# Mutating an antibody Fv against a bacterial DUF4160 domain-containing protein

Target sequence: MPTVLREGPYRFYWYSHEPGEPPHVHVDHGDHSAKFWLRPVALARNIGYSAQDLRRIRRIVEARQQDLLEAWHGYFGSERR

Starting Fv, with heavy and light chains each numbered sequentially: VH: QVQLQESGPGLVKPSETLSLTCTVSGFSISYVAWHWVRQAPGKGLEWLGVIQYDGNTKYNTPFTSRLTISVDTSKNQFSLKLSSVTAADTAVYYCARLGYIRGSHWGQGTLVTVSS VL: EIVLTQSPDFQSVTPKEKVTITCRASQSVDSYLHWYQQKPDQSPKLLIKHASELLSGIPSRFSGSGSGTDFTLTINSLEAEDAATYYCQQNRGLVATFGQGTKLEIK

Predicted structure:
């Protein structure tokens, strides 16, 4: 599960084998986890985060969206045409 | 691995349209957003605008009436058109991907001179 | 609309001295403030991302600090090759803004 970036208390990552899914990122902090789509930015799954936490995470994902998309396509795009 | 290269005429007459193309290699243009930035001689960097992965654009306020940024995905290129140019538009024009995970990527820049 | 104001516009500096450049944003940019170095006839080069994160290959004499509206680039022991123009840049969302630049010369 490669880490893509860390910002504040959050770890942003994806699983190394996620073929066929749209670009997304997983976000962990402690026992909490979420999944966000990147095109466009939208919450896909939440495990434990409060609404306030999700708003903070969404702000980060929106600000870092272009970097996350570049990293996604660099990692998965070389395996998928 | 990502490389950007500006191309287009180096000389444009006043009142005409400045037209530049950025050719991208090593990465698909449709994956991320792409920027144009310029720098007049002896002056600072000026952001012009951006085109997103879905083709939507945002322009710096002074340029909204004159600037068009577009993509040609079949050629992996994005382009800039700036209409009604004056001598104040003389500058080095850069295309760029403004990214921060492994650094940003810039073209080498191309000087465009607006002169009779 | 976010305006970035750098200080100073220009500074002539003796080698080995510490240099401090500031960038003030007209409204908060959180930590999404970056520093570039540009030498004559070259494209800008990213030095520091997200206020304080030094890019790989950049000398450790460079550092950045700040958040919100007030940011600082520091060159701890200036070297001759550091003569350049330095820009701050913010990117809240897709819109980017550059400061007016700070030119450093060696004296």
């Amino acid at each position: 599960m490669p880490t893509v970036l860390r910002e504040g208390p959050y770890r942003f990552y994806w699983y190394s084998h996620e073929p066929g899914e749209p670009p997304h990122v997983h976000v962990d902090h402690g026992d909490h986890s979420a999944k966000f789509w990147l095109r466009p930015v939208a919450l896909a799954r939440n495990i434990g985060y409060s609404a306030q936490d999700l708003r903070r995470i969404r702000r980060i994902v929106e600000a870092r969206q272009q970097d996350l998309l570049e990293a996604w396509h660099g990692y998965f795009g070389s395996e998928r045409r | 691995q990502v490389q950007l290269q500006e191309s287009g005429p180096g000389l444009v007459k006043p009142s005409e349209t400045l037209s530049l193309t950025c050719t991208v290699s090593g990465f698909s243009i449709s994956y991320v957003a792409w920027h144009w930035v310029r720098q007049a001689p002896g002056k600072g960097l000026e952001w012009l605008g951006v085109i997103q992965y879905d083709g939507n654009t945002k322009y710096n306020t002074p340029f909204t009436s004159r600037l068009t940024i577009s993509v040609d995905t079949s050629k992996n290129q994005f382009s800039l058109k700036l209409s009604s140019v004056t001598a104040a538009d003389t500058a080095v024009y850069y295309c760029a991907r403004l990214g921060y995970i492994r650094g940003s990527h810039w073209g080498q820049g191309t000087l465009v001179t607006v002169s009779s | 609309e976010i305006v970035l104001t750098q200080s100073p516009d220009f500074q002539s500096v003796t080698p080995k001295e510490k240099v401090t450049i500031t960038c003030r944003a007209s409204q908060s940019v959180d930590s999404y403030l970056h520093w570039y170095q540009q030498k004559p006839d070259q494209s800008p080069k990213l030095l520091i991302k997200h206020a304080s994160e030094l890019l790989s290959g950049i000398p450790s004499r460079f550092s950045g600090s700040g958040s919100g509206t007030d940011f600082t680039l520091t060159i701890n022991s200036l070297e001759a090759e550091d003569a350049a123009t330095y820009y701050c840049q913010q990117n809240r969302g897709l819109v980017a803004t550059f400061g007016q630049g700070t030119k450093l010369e060696i004296k």

Every structure and binding outcome here is a prediction from a modeled interface, not a measurement.

## Round 1

The starting design, our first parent, receives methionine in place of heavy Gly99, which grazes target Asp67, and glutamate in place of light His50, which hydrogen-bonds to target Arg64. Under this variant, interaction is predicted to be disfavored, so the parent stays. No reliable pose emerges to show which mutation matters.

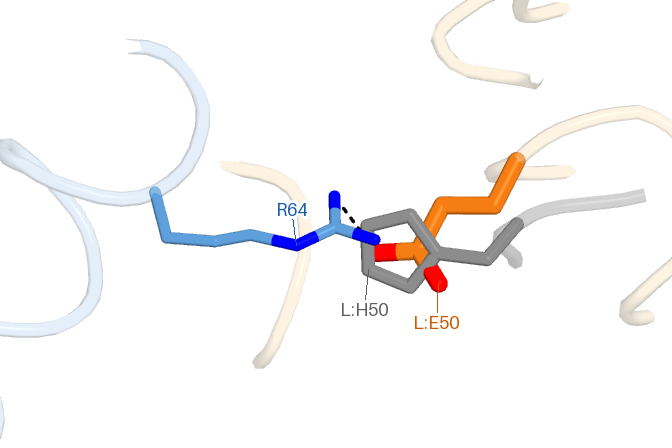
Glutamate (orange) in place of light His50 (gray), with target Arg64 (blue). In every panel, a dashed line is a polar contact in that particular model; the text follows the consensus of the predictions, so the two can differ.

## Round 2

Glutamine goes in place of light Leu55, which has no lasting target contact. Introducing it leaves predicted binding about the same, and the parent is kept. Glutamine makes no lasting contact either, which probably explains the tie, although heavy Tyr100 and Ile101 now reach target Leu5 and Leu68.

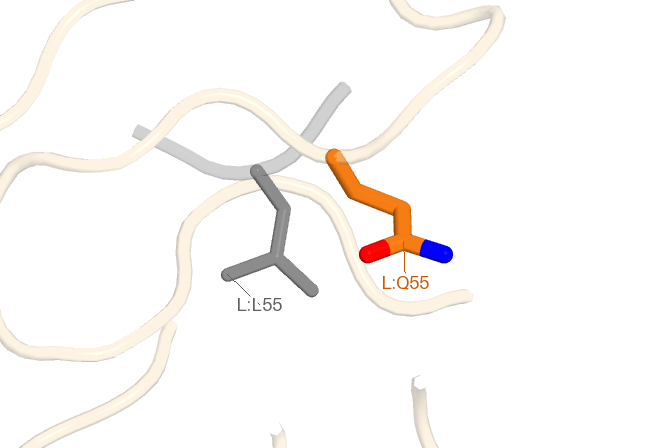
Glutamine in place of light Leu55, with no target residue near enough to draw.

## Round 3

Aspartate goes in place of heavy Tyr31, which rests on target His73, and asparagine in place of heavy Gln52, which lacks a steady contact. Predicted recognition is better, and this becomes the parent.

Heavy Asp31 keeps target His73 and adds a salt bridge to target Arg39, while heavy Asn52 and Tyr53 gain hydrogen bonds to target Gln66 and Gln65. These polar pairings plausibly help, but neither mutation can be credited alone.

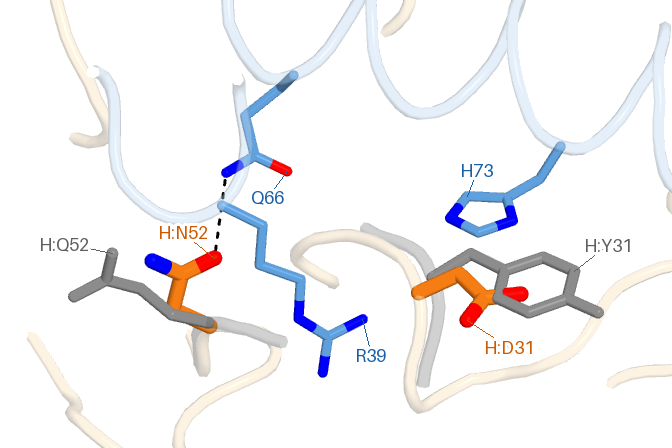
Aspartate and asparagine in place of heavy Tyr31 and Gln52, with target Arg39, Gln66 and His73.

## Round 4

Tryptophan goes in place of heavy Val32, which lies against target Leu69 and Glu70, and serine in place of heavy Ala33, which has a backbone hydrogen bond with target Gln66. Modeled interaction is strongly disfavored, and both are dropped. The pose is uncertain; tryptophan may overfill valine's space.

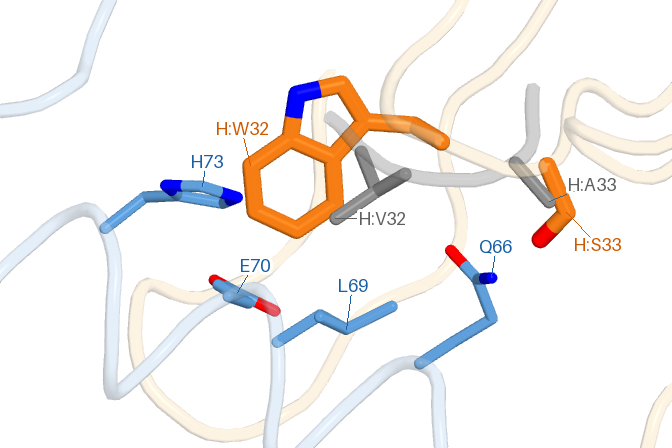
Tryptophan and serine in place of heavy Val32 and Ala33, with target Gln66, Leu69 and Glu70.

## Round 5

This round puts tyrosine in place of heavy Gly99, beside target Asp67 and Glu70, and phenylalanine in place of light Tyr32, which hydrogen-bonds to target Glu7. Introducing both sharply lowers predicted binding, so the parent stands. Without a dependable pose, crowding at heavy position 99 and the lost hydroxyl are only possible causes.

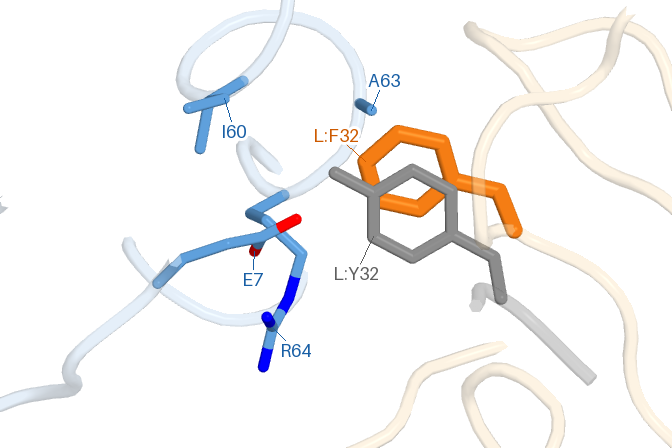
Phenylalanine in place of light Tyr32, with target Glu7, Ala63 and Arg64.

## Round 6

Leucine goes in place of heavy Ala33, next to target Gln66, and phenylalanine in place of heavy Tyr53, which touches target Arg39 and Leu69 and hydrogen-bonds to Gln65. Predicted recognition is far poorer, and neither is kept. No trustworthy pose results; leucine's bulk or the missing hydroxyl could be responsible.

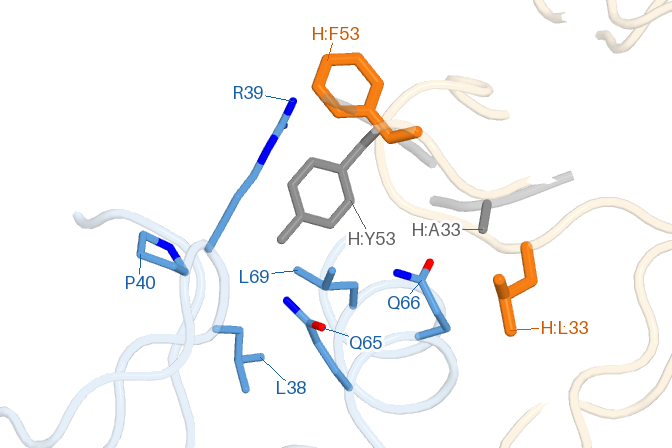
Phenylalanine and leucine in place of heavy Tyr53 and Ala33, with target Arg39, Gln65, Gln66 and Leu69.

## Round 7

Glycine goes in place of heavy Phe27, which covers target Glu70 and His73, and serine in place of heavy Arg102, which touches target Glu70 and Gly74. Computed interaction is disfavored, and the parent stays.

Heavy Ser102 hydrogen-bonds to target Glu70, but heavy Gly27 makes no steady contact and heavy Asp31 loses its salt bridge. The losses seem to outweigh the new bond.

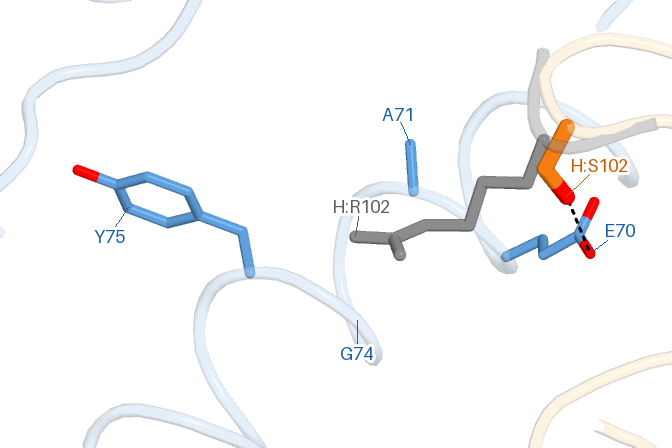
Serine in place of heavy Arg102, with target Glu70 and Gly74.

## Round 8

Serine in place of heavy Ala33, against target Gln66, now comes alone. Introducing it lowers predicted binding, so it is discarded.

Serine keeps alanine's contacts and adds a hydrogen bond to target Gln66, so contacts do not explain the loss; burying a hydroxyl may be costly. The steeper fall in round 4 implicates the tryptophan there.

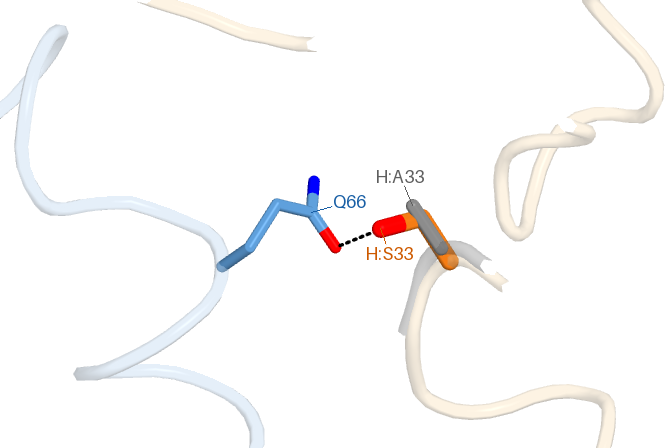
Serine in place of heavy Ala33, with target Gln66.

## Round 9

Tryptophan goes in place of light Tyr32, which hydrogen-bonds to target Glu7 and lies across Ala63 and Arg64. Modeled recognition is poorer, so tyrosine stays. Tryptophan touches only target Arg64, and light His50 loses its packing there. The larger ring probably cannot sit as tyrosine does.

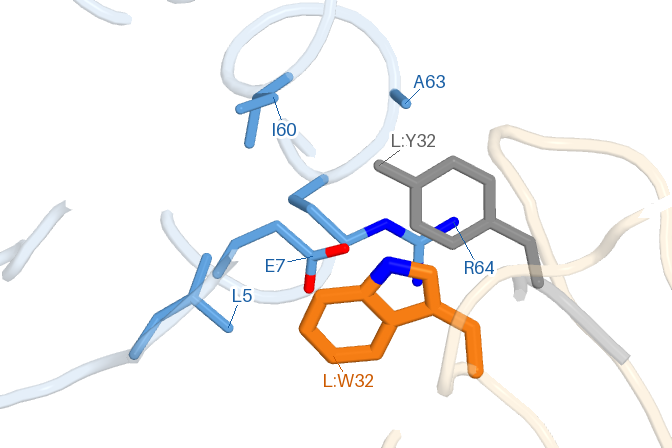
Tryptophan in place of light Tyr32, with target Glu7, Ala63 and Arg64.

## Round 10

Here we have tryptophan in place of heavy Phe27, over target Glu70 and His73, and serine in place of heavy Asp31, the partner of target Arg39. Interaction is predicted to be disfavored, and both are dropped.

Heavy Trp27 misses target His73, the salt bridge disappears, and heavy Ile101 and Arg102 lose packing against target Ala71 and Gly74. Any of these could contribute.

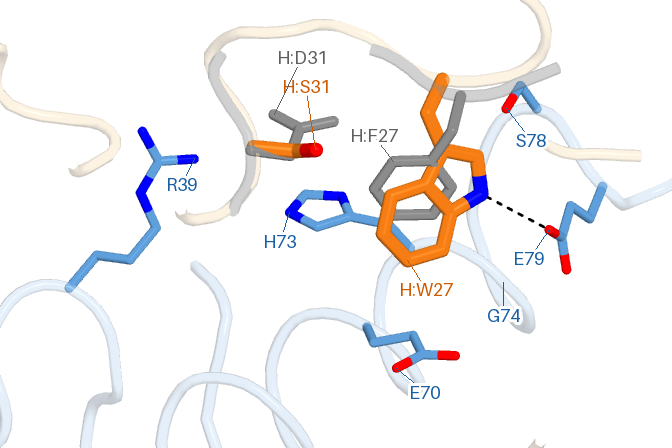
Tryptophan and serine in place of heavy Phe27 and Asp31, with target Arg39, Glu70 and His73.

## Round 11

Phenylalanine goes in place of heavy Tyr100, which has a backbone hydrogen bond with target Asp67, and histidine in place of light Tyr32, the partner of target Glu7. Introducing them lowers expected binding, leaving the parent unchanged.

Both hydrogen bonds survive, but light His32 no longer packs against target Glu7, nor heavy Arg102 against target Gly74. Looser packing may be the cause.

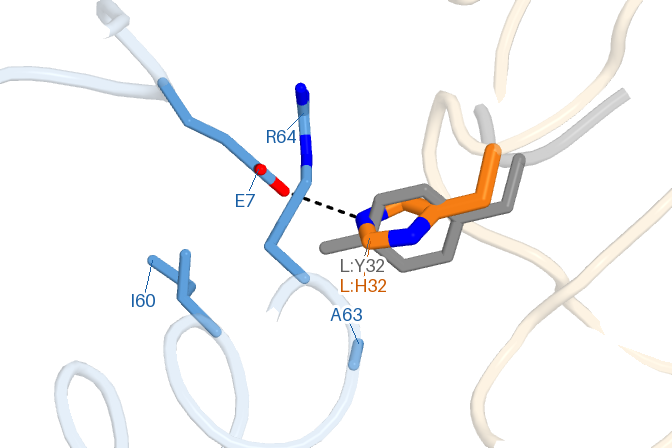
Histidine in place of light Tyr32, with target Glu7, Ala63 and Arg64.

## Round 12

Arginine goes in place of heavy Val32, against target Leu69 and Glu70, and asparagine in place of heavy Tyr100, against target Asp67. Predicted recognition is much poorer, and neither is kept. The pose is unresolved, but a long, charged side chain may suit valine's site badly.

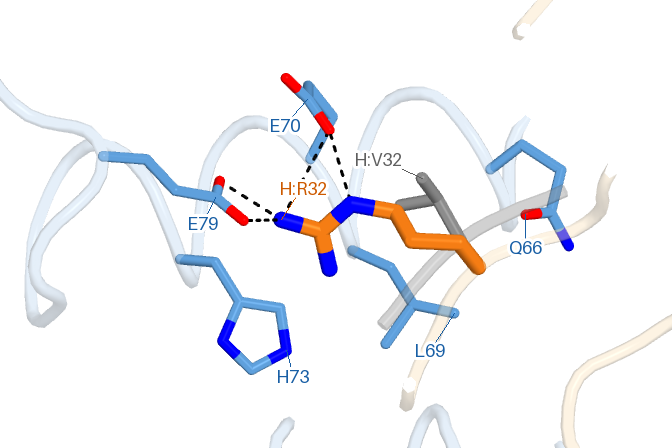
Arginine in place of heavy Val32, with target Leu69 and Glu70.

## Round 13

Leucine goes in place of heavy Ile101, which touches target Asp67 and Ala71. Under this variant, modeled interaction is favored, and it becomes the parent.

Leucine gives up target Ala71 but stays against Asp67 and gains a backbone hydrogen bond to it, while heavy Arg102 loosens from target Gly74. Moving the side-chain branch away from the backbone may let the loop approach the carboxylate.

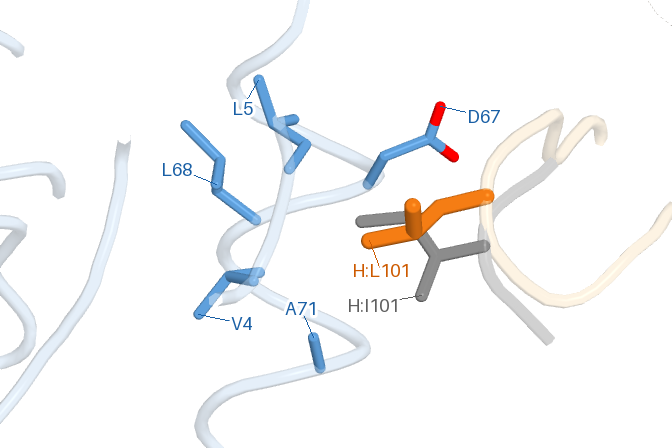
Leucine in place of heavy Ile101, with target Asp67, Leu68 and Ala71.

## Round 14

Lysine goes in place of heavy Arg97, which forms salt bridges with target Asp67 and Glu70, and arginine in place of heavy Gly103, which brushes target Glu70. Introducing both leaves predicted binding essentially intact; the parent stays. Heavy Lys97 bridges only to target Glu70, which apparently suffices, and heavy Arg103 finds no steady partner.

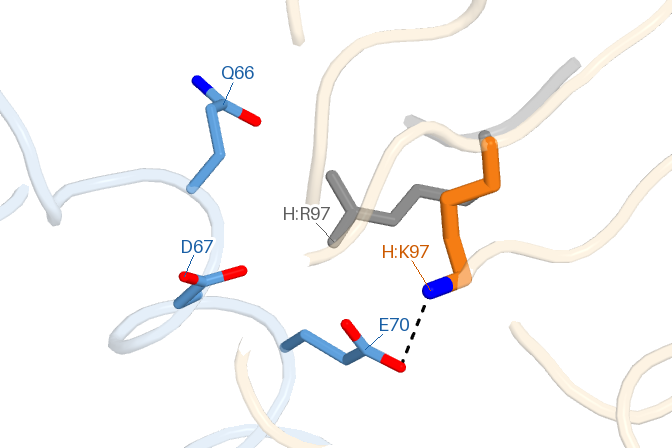
Lysine in place of heavy Arg97, with target Asp67 and Glu70.

## Round 15

This round puts lysine in place of heavy Gly99, which grazes target Asp67, and glutamine in place of heavy Arg102, which skims target Glu70, Ala71 and Gly74. Computed recognition is far poorer, and both are dropped.

Heavy Lys99 gains a salt bridge to target Glu70, which heavy Gln102 only brushes. These contacts do not explain the fall; the loop may need glycine's flexibility.

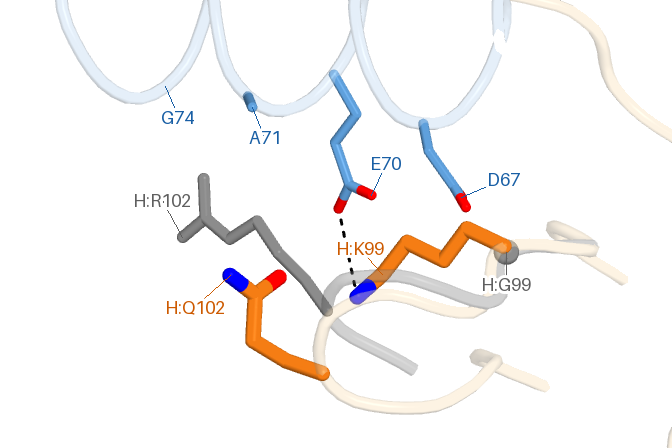
Lysine and glutamine in place of heavy Gly99 and Arg102, with target Asp67 and Glu70.

## Round 16

Alanine goes in place of heavy Gly99, beside target Asp67. Interaction is predicted to be disfavored, so glycine stays.

Alanine brushes target Asp67 and Glu70, and heavy Asp31 even gains a hydrogen bond to target His73. Contacts offer no explanation, but every variant replacing this glycine fares worse, suggesting tight space or a backbone shape that suits glycine.

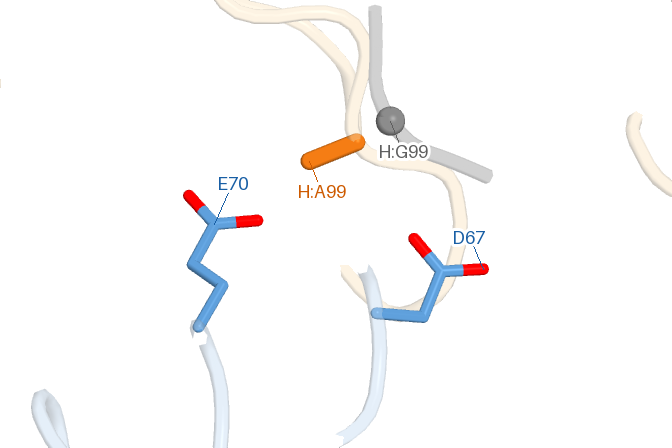
Alanine in place of heavy Gly99, with target Asp67 and Glu70.

## Round 17

Tyrosine returns in place of heavy Asp31, which pairs with target Arg39 and touches His73, alongside serine in place of heavy Asn56, which has no steady contact. Introducing both raises predicted binding, making this the parent.

Heavy Tyr31 rests on target His73 without the salt bridge, and heavy Ser56 gains no contact, so the cause is unclear. The bridge appears dispensable, hinting that heavy Asn52 mattered in round 3.

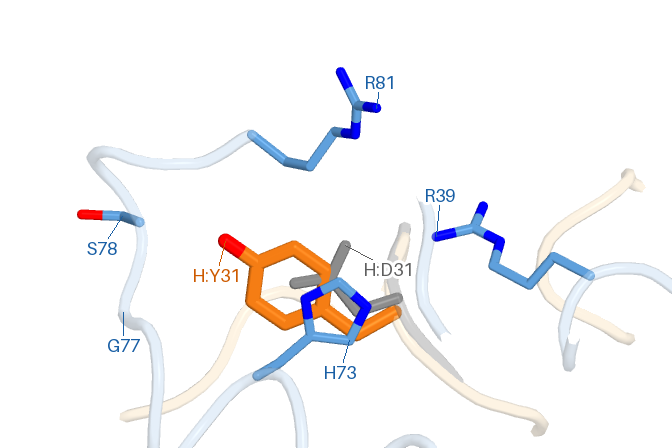
Tyrosine in place of heavy Asp31, with target Arg39 and His73.

## Round 18

Threonine goes in place of heavy Ser30, which has a backbone hydrogen bond with target Arg39, and lysine in place of heavy Arg97, salt-bridged to target Glu70. Predicted recognition is about the same, and the parent remains. Both bonds persist, probably because the swaps conserve chemistry, though lysine packs less against target Glu70.

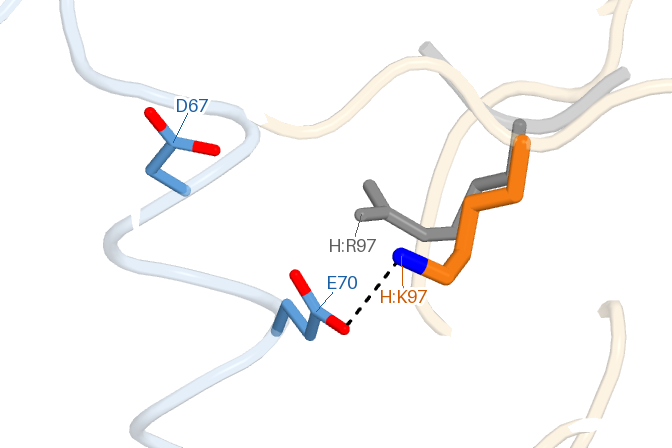
Lysine in place of heavy Arg97, with target Asp67 and Glu70.

## What this target wants from a binder

The best design comes from round 17 and is predicted to bind far better than the start. Its heavy chain carries asparagine in place of Gln52, serine in place of Asn56 and leucine in place of Ile101.

Final sequence: VH: QVQLQESGPGLVKPSETLSLTCTVSGFSISYVAWHWVRQAPGKGLEWLGVINYDGSTKYNTPFTSRLTISVDTSKNQFSLKLSSVTAADTAVYYCARLGYLRGSHWGQGTLVTVSS VL: EIVLTQSPDFQSVTPKEKVTITCRASQSVDSYLHWYQQKPDQSPKLLIKHASELLSGIPSRFSGSGSGTDFTLTINSLEAEDAATYYCQQNRGLVATFGQGTKLEIK

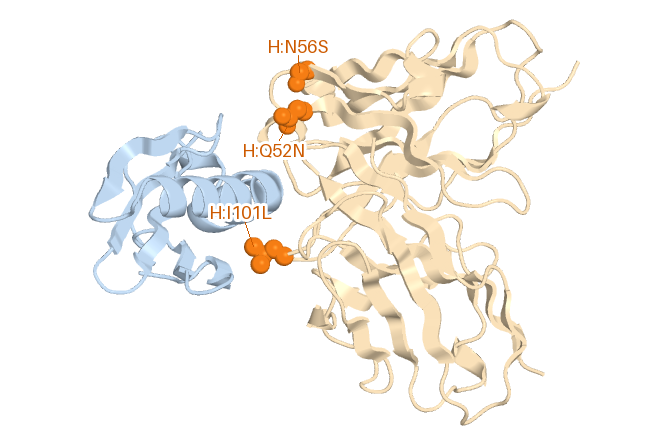
The final complex, with the target pale blue, the binder pale orange and side chains differing from the start as orange spheres.

The predictions favor a hydrogen-bonded grip along a target helix: heavy Tyr53 meets target Gln65, heavy Ala33 and Asn52 meet target Gln66, and heavy Tyr100 and Leu101 make backbone bonds with target Asp67. Target Glu70 accepts either arginine or lysine at heavy position 97, while the rings of heavy Phe27 and Tyr31 cover target His73. Nearby, light Tyr32, Asp30 and His50 engage target Glu7, Arg59 and Arg64.

They also favor compact residues at heavy Val32, Ala33 and Gly99, leucine over isoleucine at heavy position 101, and tyrosine at light position 32. They argue against enlarging the compact residues, even to gain a hydrogen bond or salt bridge, and more tentatively against replacing heavy Phe27, heavy Tyr53 or light His50, each changed only alongside another mutation.